# Editing a minibinder against a bacterial CHRD domain

How does a small helical protein grip a surface made of loops, strand faces and a short helix? This site mixes nonpolar side chains with polar and acidic ones, so a binder must cover the greasy parts without leaving charges buried and unpaired.

The target is a CHRD domain-containing protein from a Balneolaceae bacterium. All structures and effects on binding here are computed predictions, not measurements.

Target: MKKITIAFTLSFIISMAGFGQATYNVALTGIEHVPPVGTPAFGNLEVWFDSDTLYVRGTFTDLVGQYWAGHIHFGEPGKTGNRLFRLKADLNENQREGSFHESENKFALRPAQRQALRNGNLYIVISSHRHQMGEIRGQIPRM

Starting binder: SRFARYFSSGDSAAGFALLKRLMAEHPELVNDPGFVEVHKRFRRQGSLSAEDARYLEELARKLEQ

Predicted starting complex, target first:
Amino acid sequence: MKKITIAFTLSFIISMAGFGQATYNVALTGIEHVPPVGTPAFGNLEVWFDSDTLYVRGTFTDLVGQYWAGHIHFGEPGKTGNRLFRLKADLNENQREGSFHESENKFALRPAQRQALRNGNLYIVISSHRHQMGEIRGQIPRM
Amino acid sequence: SRFARYFSSGDSAAGFALLKRLMAEHPELVNDPGFVEVHKRFRRQGSLSAEDARYLEELARKLEQ
Repeated sequence: MKKITIAFTLSFIISMAGFGQATYNVALTGIEHVPPVGTPAFGNLEVWFDSDTLYVRGTFTDLVGQYWAGHIHFGEPGKTGNRLFRLKADLNENQREGSFHESENKFALRPAQRQALRNGNLYIVISSHRHQMGEIRGQIPRM
Repeated sequence: SRFARYFSSGDSAAGFALLKRLMAEHPELVNDPGFVEVHKRFRRQGSLSAEDARYLEELARKLEQ
């Protein structure tokens, strides 16, 4: 929310969202997709867990095709797994960029899903009409 | 500002723009180990070292020939 400094590592920076709630930054890139996707697209998301609920907000830009879907999946870094939740995006006019709002992207986790979050075994994918199996991906850090 | 703190002014903004341009123009670079490592370092650090910037500029020049 506020401070920009020299350099950020997404894994090591904790931002405060609202009233003392820690958030974790999640960058979505084609490099992180499995298999990797050559794309200029980039997602800049924040994720946090409060009580039993996982929240997602942020933006994405420069999809090479129109937005198809966003999902949270089970999966270790570098692996693939089942879809768990569908994200809801607000799209711009060309549908190649958009945003997620936490009011529409909150997910109550069951015990196995909570354990996957603790283990860093959840990831986010955005797909587009040009890459329907996924264009950009980012791993949700352990929480 | 909302989520823009991944990229500061100056060299970081120029580096991010170059990475995006290279991926847009040459998506096959996803298979180039040197490019992939620079991209991952940039994602982790939020900035581009002078060495990595020189690497990307050299790569861009070579691909335009």

Each round edits the template, the best binder so far, and is compared with it. Edited positions always belong to the binder.

## Round 1: A to S at position 24, K to R at position 40

A24 in helix 2 rests on target P40, and K40 in helix 4 on target I31. What do a hydroxyl and a guanidinium change?

Result: The ranking is about level, so the template stays. The pose shifts and both contacts persist. R40 adds a salt bridge to target E32, without evident net benefit.

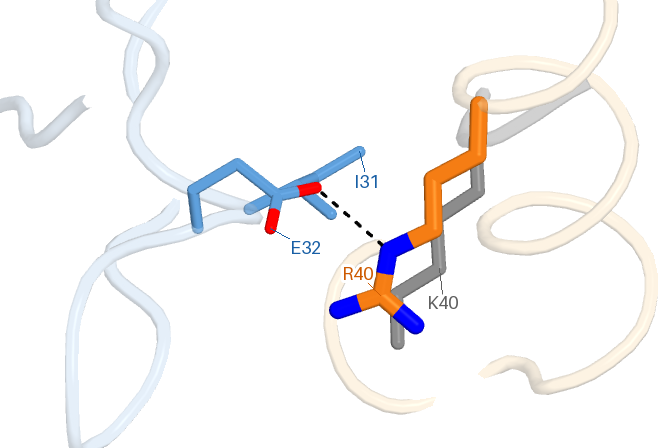
K to R at position 40 near target I31 and E32, with the old side chain gray, the new one orange and target residues blue. Each close-up shows one of several predicted models, with close polar atoms joined by dashes; the text goes by what most predictions agree on, which may be fewer bonds.

## Round 2: M to S at position 23, A to N at position 24, Q to F at position 45

M23 in helix 2 covers target G38 and T39, and A24 meets target P40. Q45 in helix 4 grazes target F8 and T9. How does redistributing polarity fare?

Result: The calculation disfavors it. In a shifted pose, S23 keeps only target T39, N24 stays on target P40, and F45 finds no lasting partner. Thinner coverage of the loop may contribute.

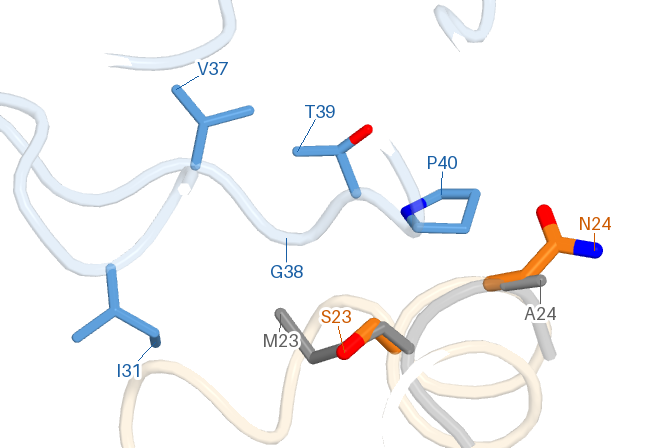
M to S at position 23 and A to N at position 24, beside target G38, T39 and P40.

## Round 3: S to E at position 47

Loop residue S47 only brushes target A7. Does an acid matter here?

Result: The ranking hardly moves. The pose shifts and E47 makes no stable contact, suggesting a peripheral position.

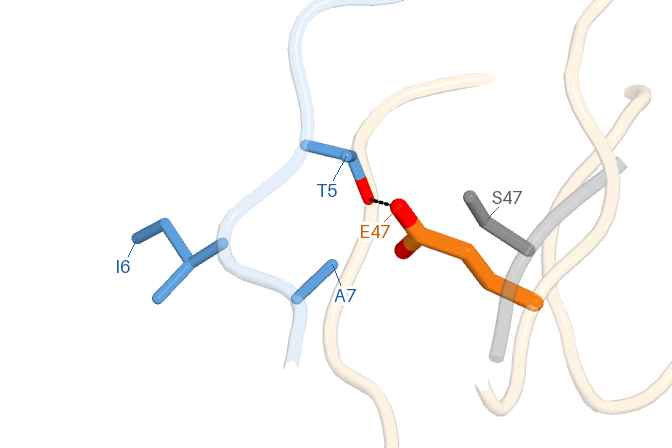
S to E at position 47, near target T5, I6 and A7.

## Round 4: K to Y at position 20

K20 in helix 2 lies against target P40 and D62, forming a salt bridge with the latter. Can an aromatic ring substitute?

Result: This is a far poorer predicted binder, with no reliable placement on the target. Tyrosine probably cannot replace lysine's pairing of a slim chain with a positive tip.

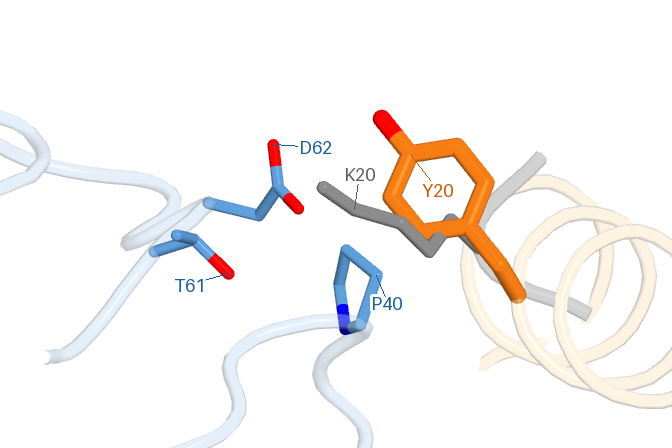
K to Y at position 20, with target P40, T61 and D62.

## Round 5: R to L at position 5

R5 in helix 1 makes glancing contact with target F8. What does leucine do there?

Result: The calculation shows no clear preference. L5 holds no contact, and binder F7 leaves target F42 as the pose shifts, so helix 1 seems to contribute little.

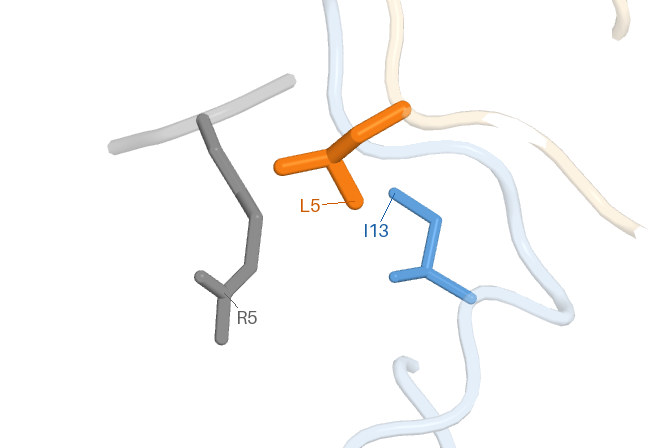
R to L at position 5 near target I13, with the old binder overlaid on the new pose.

## Round 6: R to M at position 43

R43 in helix 4 touches target A27 and forms a salt bridge with target E32. What happens without its charge?

Result: The design ranks better and becomes the template. The pose adjusts, and M43 settles on target T29 and F42. A flexible, nonpolar chain plausibly suits these strand residues well enough to outweigh the lost bridge.

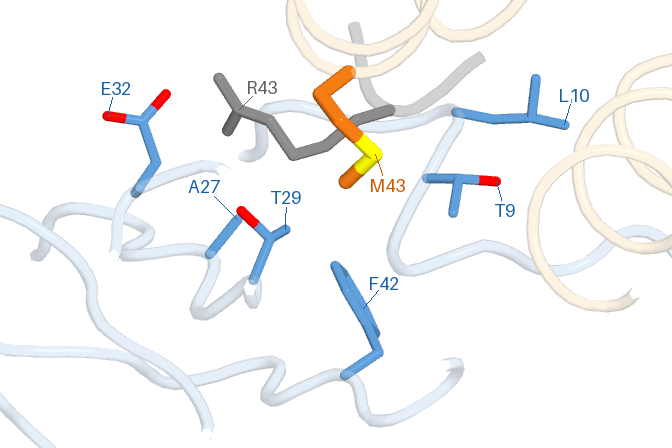
R to M at position 43, among target A27, T29, E32 and F42.

## Round 7: A to P at position 13, K to R at position 20, M to R at position 43

A13 in helix 2 has no regular partner, K20 pairs with target D62, and M43 sits on target T29 and F42. How do a proline and two arginines compare?

Result: They are strongly disfavored. In a shifted pose, R20 keeps the bridge and adds hydrogen bonds to target T61 and the P40 backbone, while R43 pairs with target E32. Reversing round 6 likely costs something, and proline may strain the helix, but the causes cannot be separated.

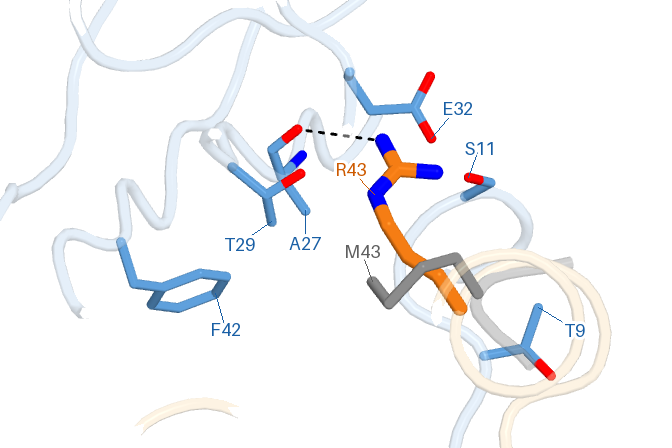
M to R at position 43, with target A27, T29, E32 and F42.

## Round 8: V to L at position 30

V30 in helix 3 nestles against target I31 and P36. What does one more carbon do?

Result: The design ranks far worse and has no trustworthy pose. Space beside this loop is probably too tight for leucine.

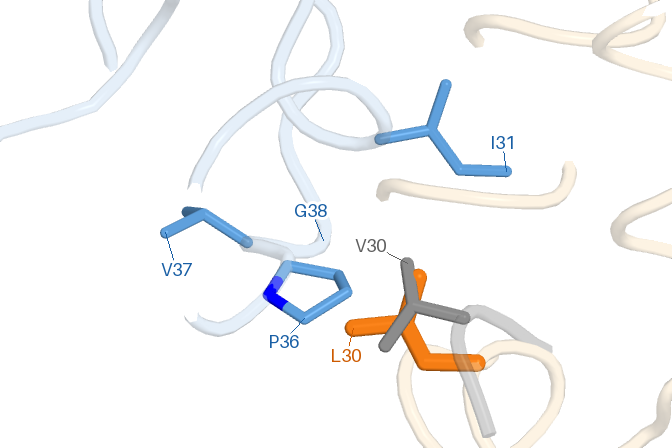
V to L at position 30, beside target I31, P36 and V37.

## Round 9: M to Q at position 23, G to S at position 46

M23 now spans target I31, G38 and T39, while loop residue G46 has no consistent contact. How do polar replacements fare?

Result: Predicted binding is much poorer. The pose moves, Q23 retains only target T39, and S46 gains nothing. An amide may suit target I31 poorly, though losing glycine's flexibility could also matter.

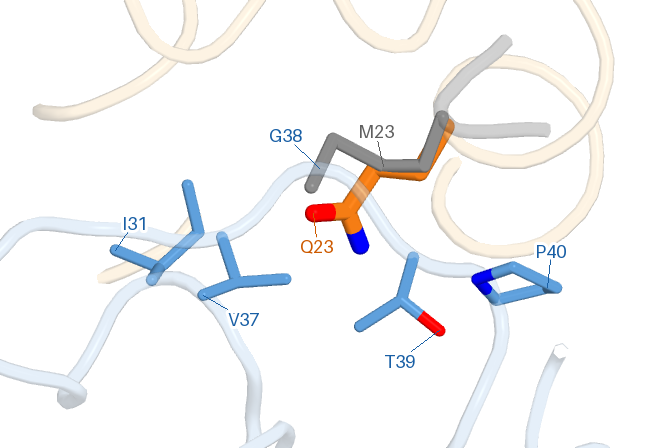
M to Q at position 23, near target I31, G38 and T39.

## Round 10: A to W at position 13, F to Y at position 16, V to Q at position 30

In helix 2, A13 is free of the target and F16 meets target F8 and F42. V30 touches target I31 and P36. What follows from enlarging all three?

Result: The calculation heavily disfavors the set. The binder docks differently, with W13 on a patch including target P77 and P141, Y16 hydrogen-bonded to target E32, and Q30 on target F42. Crowding at position 30 is one possible cause.

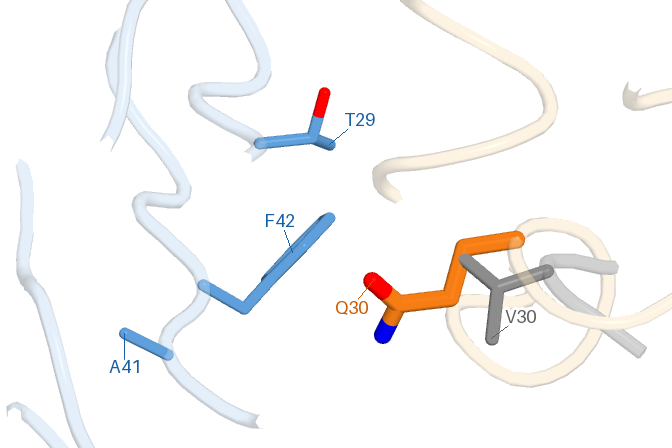
V to Q at position 30 near target T29, A41 and F42, with the old binder overlaid on the new pose.

## Round 11: K to S at position 20, M to I at position 23

K20 engages target P40 and D62, and M23 covers target I31, G38 and T39. Can shorter side chains serve?

Result: The pair ranks far worse, with no dependable pose. Serine cannot form the salt bridge, and isoleucine's early branch may fit awkwardly. Either could be responsible.

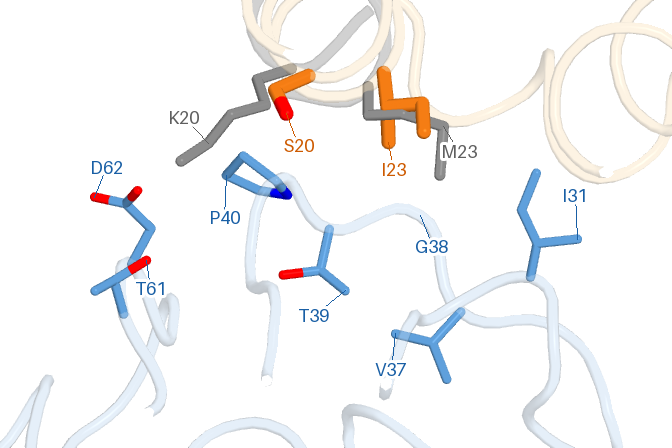
K to S at position 20 and M to I at position 23, with target I31, T39, P40 and D62.

## Round 12: A to I at position 14, H to F at position 39, K to R at position 40

A14 in helix 2 lacks a steady partner. In helix 4, H39 lies on target T29 and I31, and K40 on target I31. What does this combination do?

Result: It gives a better predicted binder, and all three edits enter the template. F39 keeps the same partners, R40 adds a bridge to target E32, and I14 remains unengaged. M43 leaves target T29 as the pose shifts. Phenylalanine may cover target I31 better than polar histidine, but no edit can be credited alone.

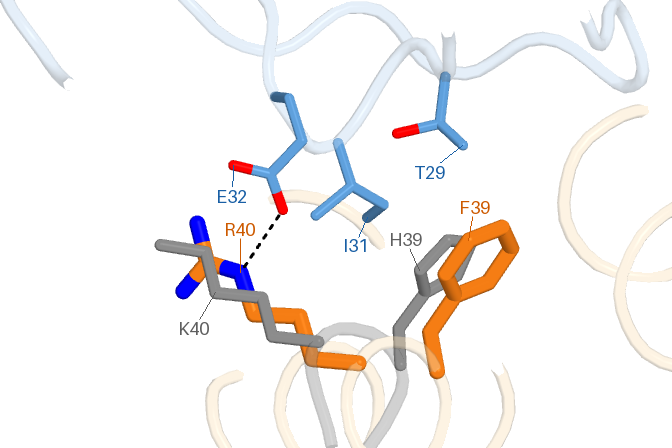
H to F at position 39 and K to R at position 40, against target T29, I31 and E32.

## Round 13: M to L at position 23, V to A at position 30

M23 contacts target I31, G38 and T39, and V30 contacts target I31, P36 and V37. How does trimming both fare?

Result: The calculation favors the pair, which is carried forward. L23 keeps target I31 and T39, A30 keeps target P36 and V37, and binder F16 picks up target F8. Less bulk may let the helices seat more comfortably, consistent with round 8.

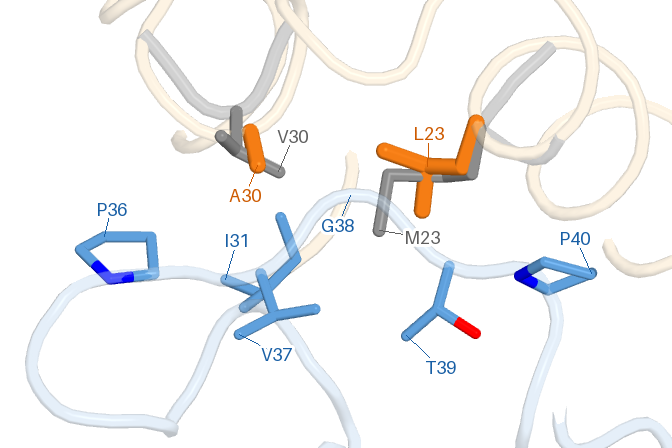
M to L at position 23 and V to A at position 30, along target I31, P36, V37 and T39.

## Round 14: K to Y at position 20, M to W at position 43

K20 still meets target P40 and D62. M43 now touches target L10 and F42, with a backbone hydrogen bond to the former. What do two aromatics change?

Result: The ranking falls sharply. In a shifted pose, Y20 lies on target T29, P40 and F42, W43 touches only target A27, and binder R2 takes over target D62. Round 4 suggests that the tyrosine could explain much of the decline.

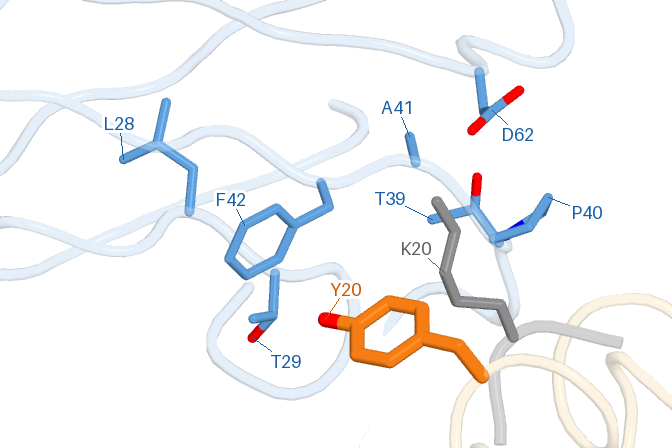
K to Y at position 20, among target T29, P40, F42 and D62.

## Round 15: F to L at position 16

F16 rests against target F8 and F42. Does its ring matter?

Result: The designs rank similarly, and F16 stays. L16 keeps only target F42, so a nonpolar contact there may be enough.

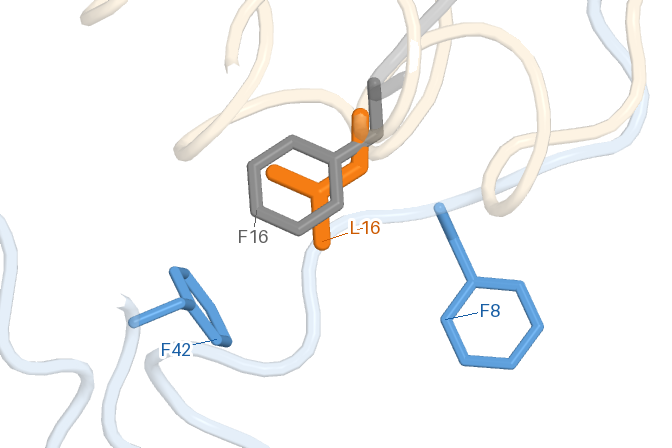
F to L at position 16, beside target F8 and F42.

## Round 16: L to F at position 23, F to Y at position 39, M to L at position 43

L23 touches target I31 and T39, F39 touches target T29 and I31, and M43 touches target L10 and F42. Are related side chains interchangeable?

Result: This is a much poorer predicted binder. F23 adds target G38 and Y39 keeps its partners, while L43 moves to target T29 and I31. Losing the hold on target L10 and F42, or crowding target I31, may be the cause.

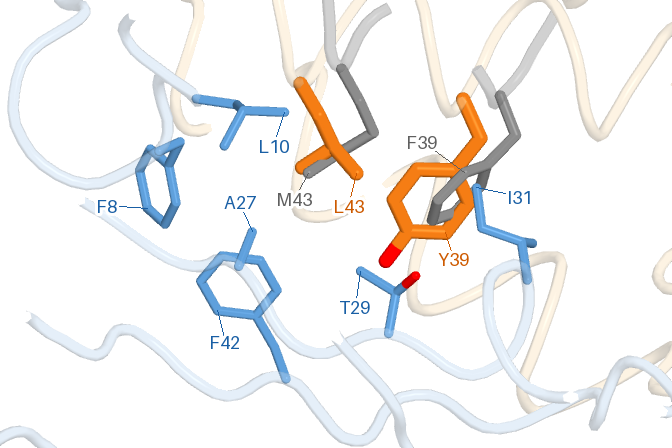
F to Y at position 39 and M to L at position 43, near target L10, T29, I31 and F42.

## Round 17: A to G at position 24

A24 sits on target P40. What does its methyl group contribute?

Result: The ranking is essentially unchanged, and A24 remains. G24 just skims target T39 and P40, and binder F16 slips off target F8. Both lost contacts appear dispensable.

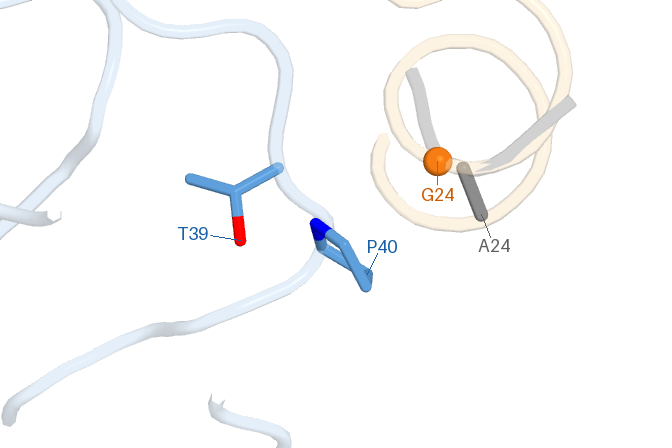
A to G at position 24, next to target T39 and P40.

## Round 18: L to A at position 18

L18 in helix 2 makes no persistent target contact. Does its size matter?

Result: The calculation is indifferent, and L18 stays. A18 is likewise unengaged, which probably explains the tie.

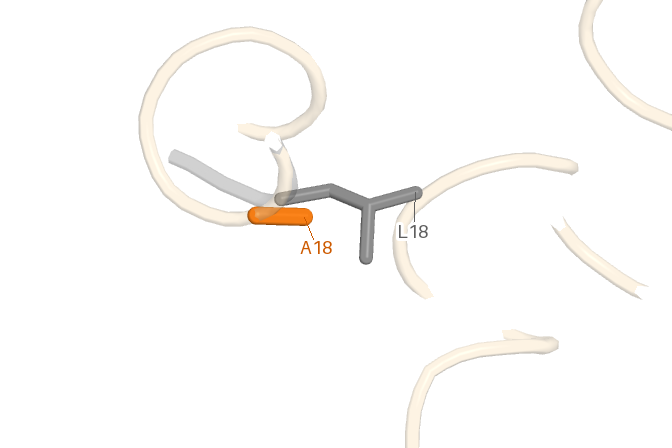
L to A at position 18, with no target residue close enough to draw.

## Round 19: N to D at position 31

N31 in helix 3 lightly touches target P36. What does a negative charge do?

Result: The design ranks about the same, and the edit is not kept. D31 grazes the same proline, apparently too lightly for charge to matter.

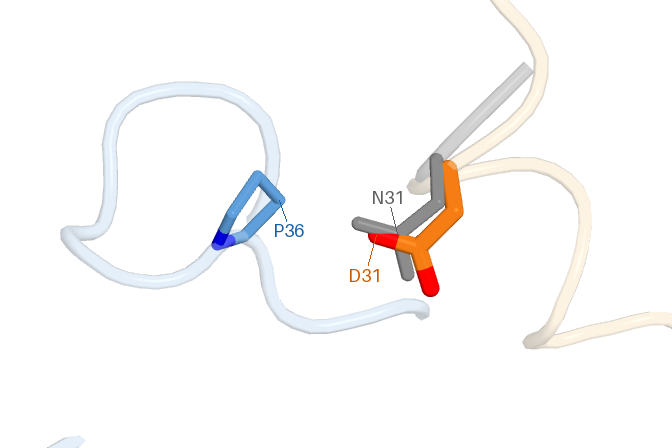
N to D at position 31, near target P36.

## The final template

The best design comes from round 13 and carries I14, L23, A30, F39, R40 and M43. It ranks far better than the start, and its interface is predicted with confidence.

Final binder: SRFARYFSSGDSAIGFALLKRLLAEHPELANDPGFVEVFRRFMRQGSLSAEDARYLEELARKLEQ

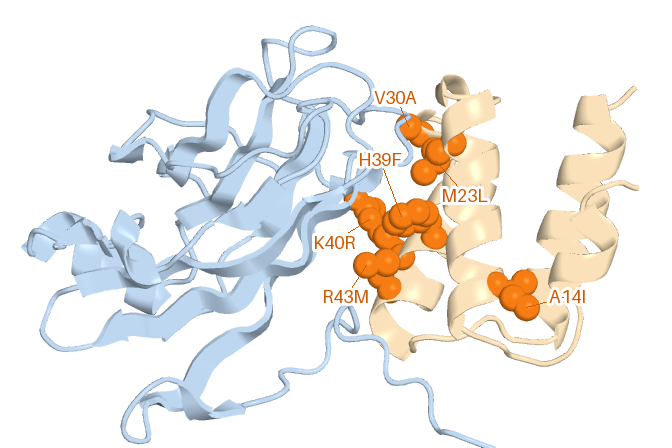
The final complex, with the target pale blue, the binder pale orange and side chains that differ from the start as orange spheres.

## What this target wants

The predictions favor a largely nonpolar interface. Binder L23, V36 and F39 gather around target I31, and M43 covers target L10 and F42. Methionine at position 43 is the only edit favored on its own. Position 16 accepts F or L against target F42.

They also favor a small residue at position 30, against target P36 and V37, and lysine at position 20, paired with target D62. R40 pairs with target E32, although its separate value is unproven.

Avoid leucine at position 30 and tyrosine at position 20, each strongly disfavored alone. Polar residues at position 23, and W or L at position 43, look risky but appear only alongside other edits. Positions 5, 18, 24, 31 and 47 tolerate the single edits tried. Extra salt bridges and hydrogen bonds do not by themselves make a better predicted binder.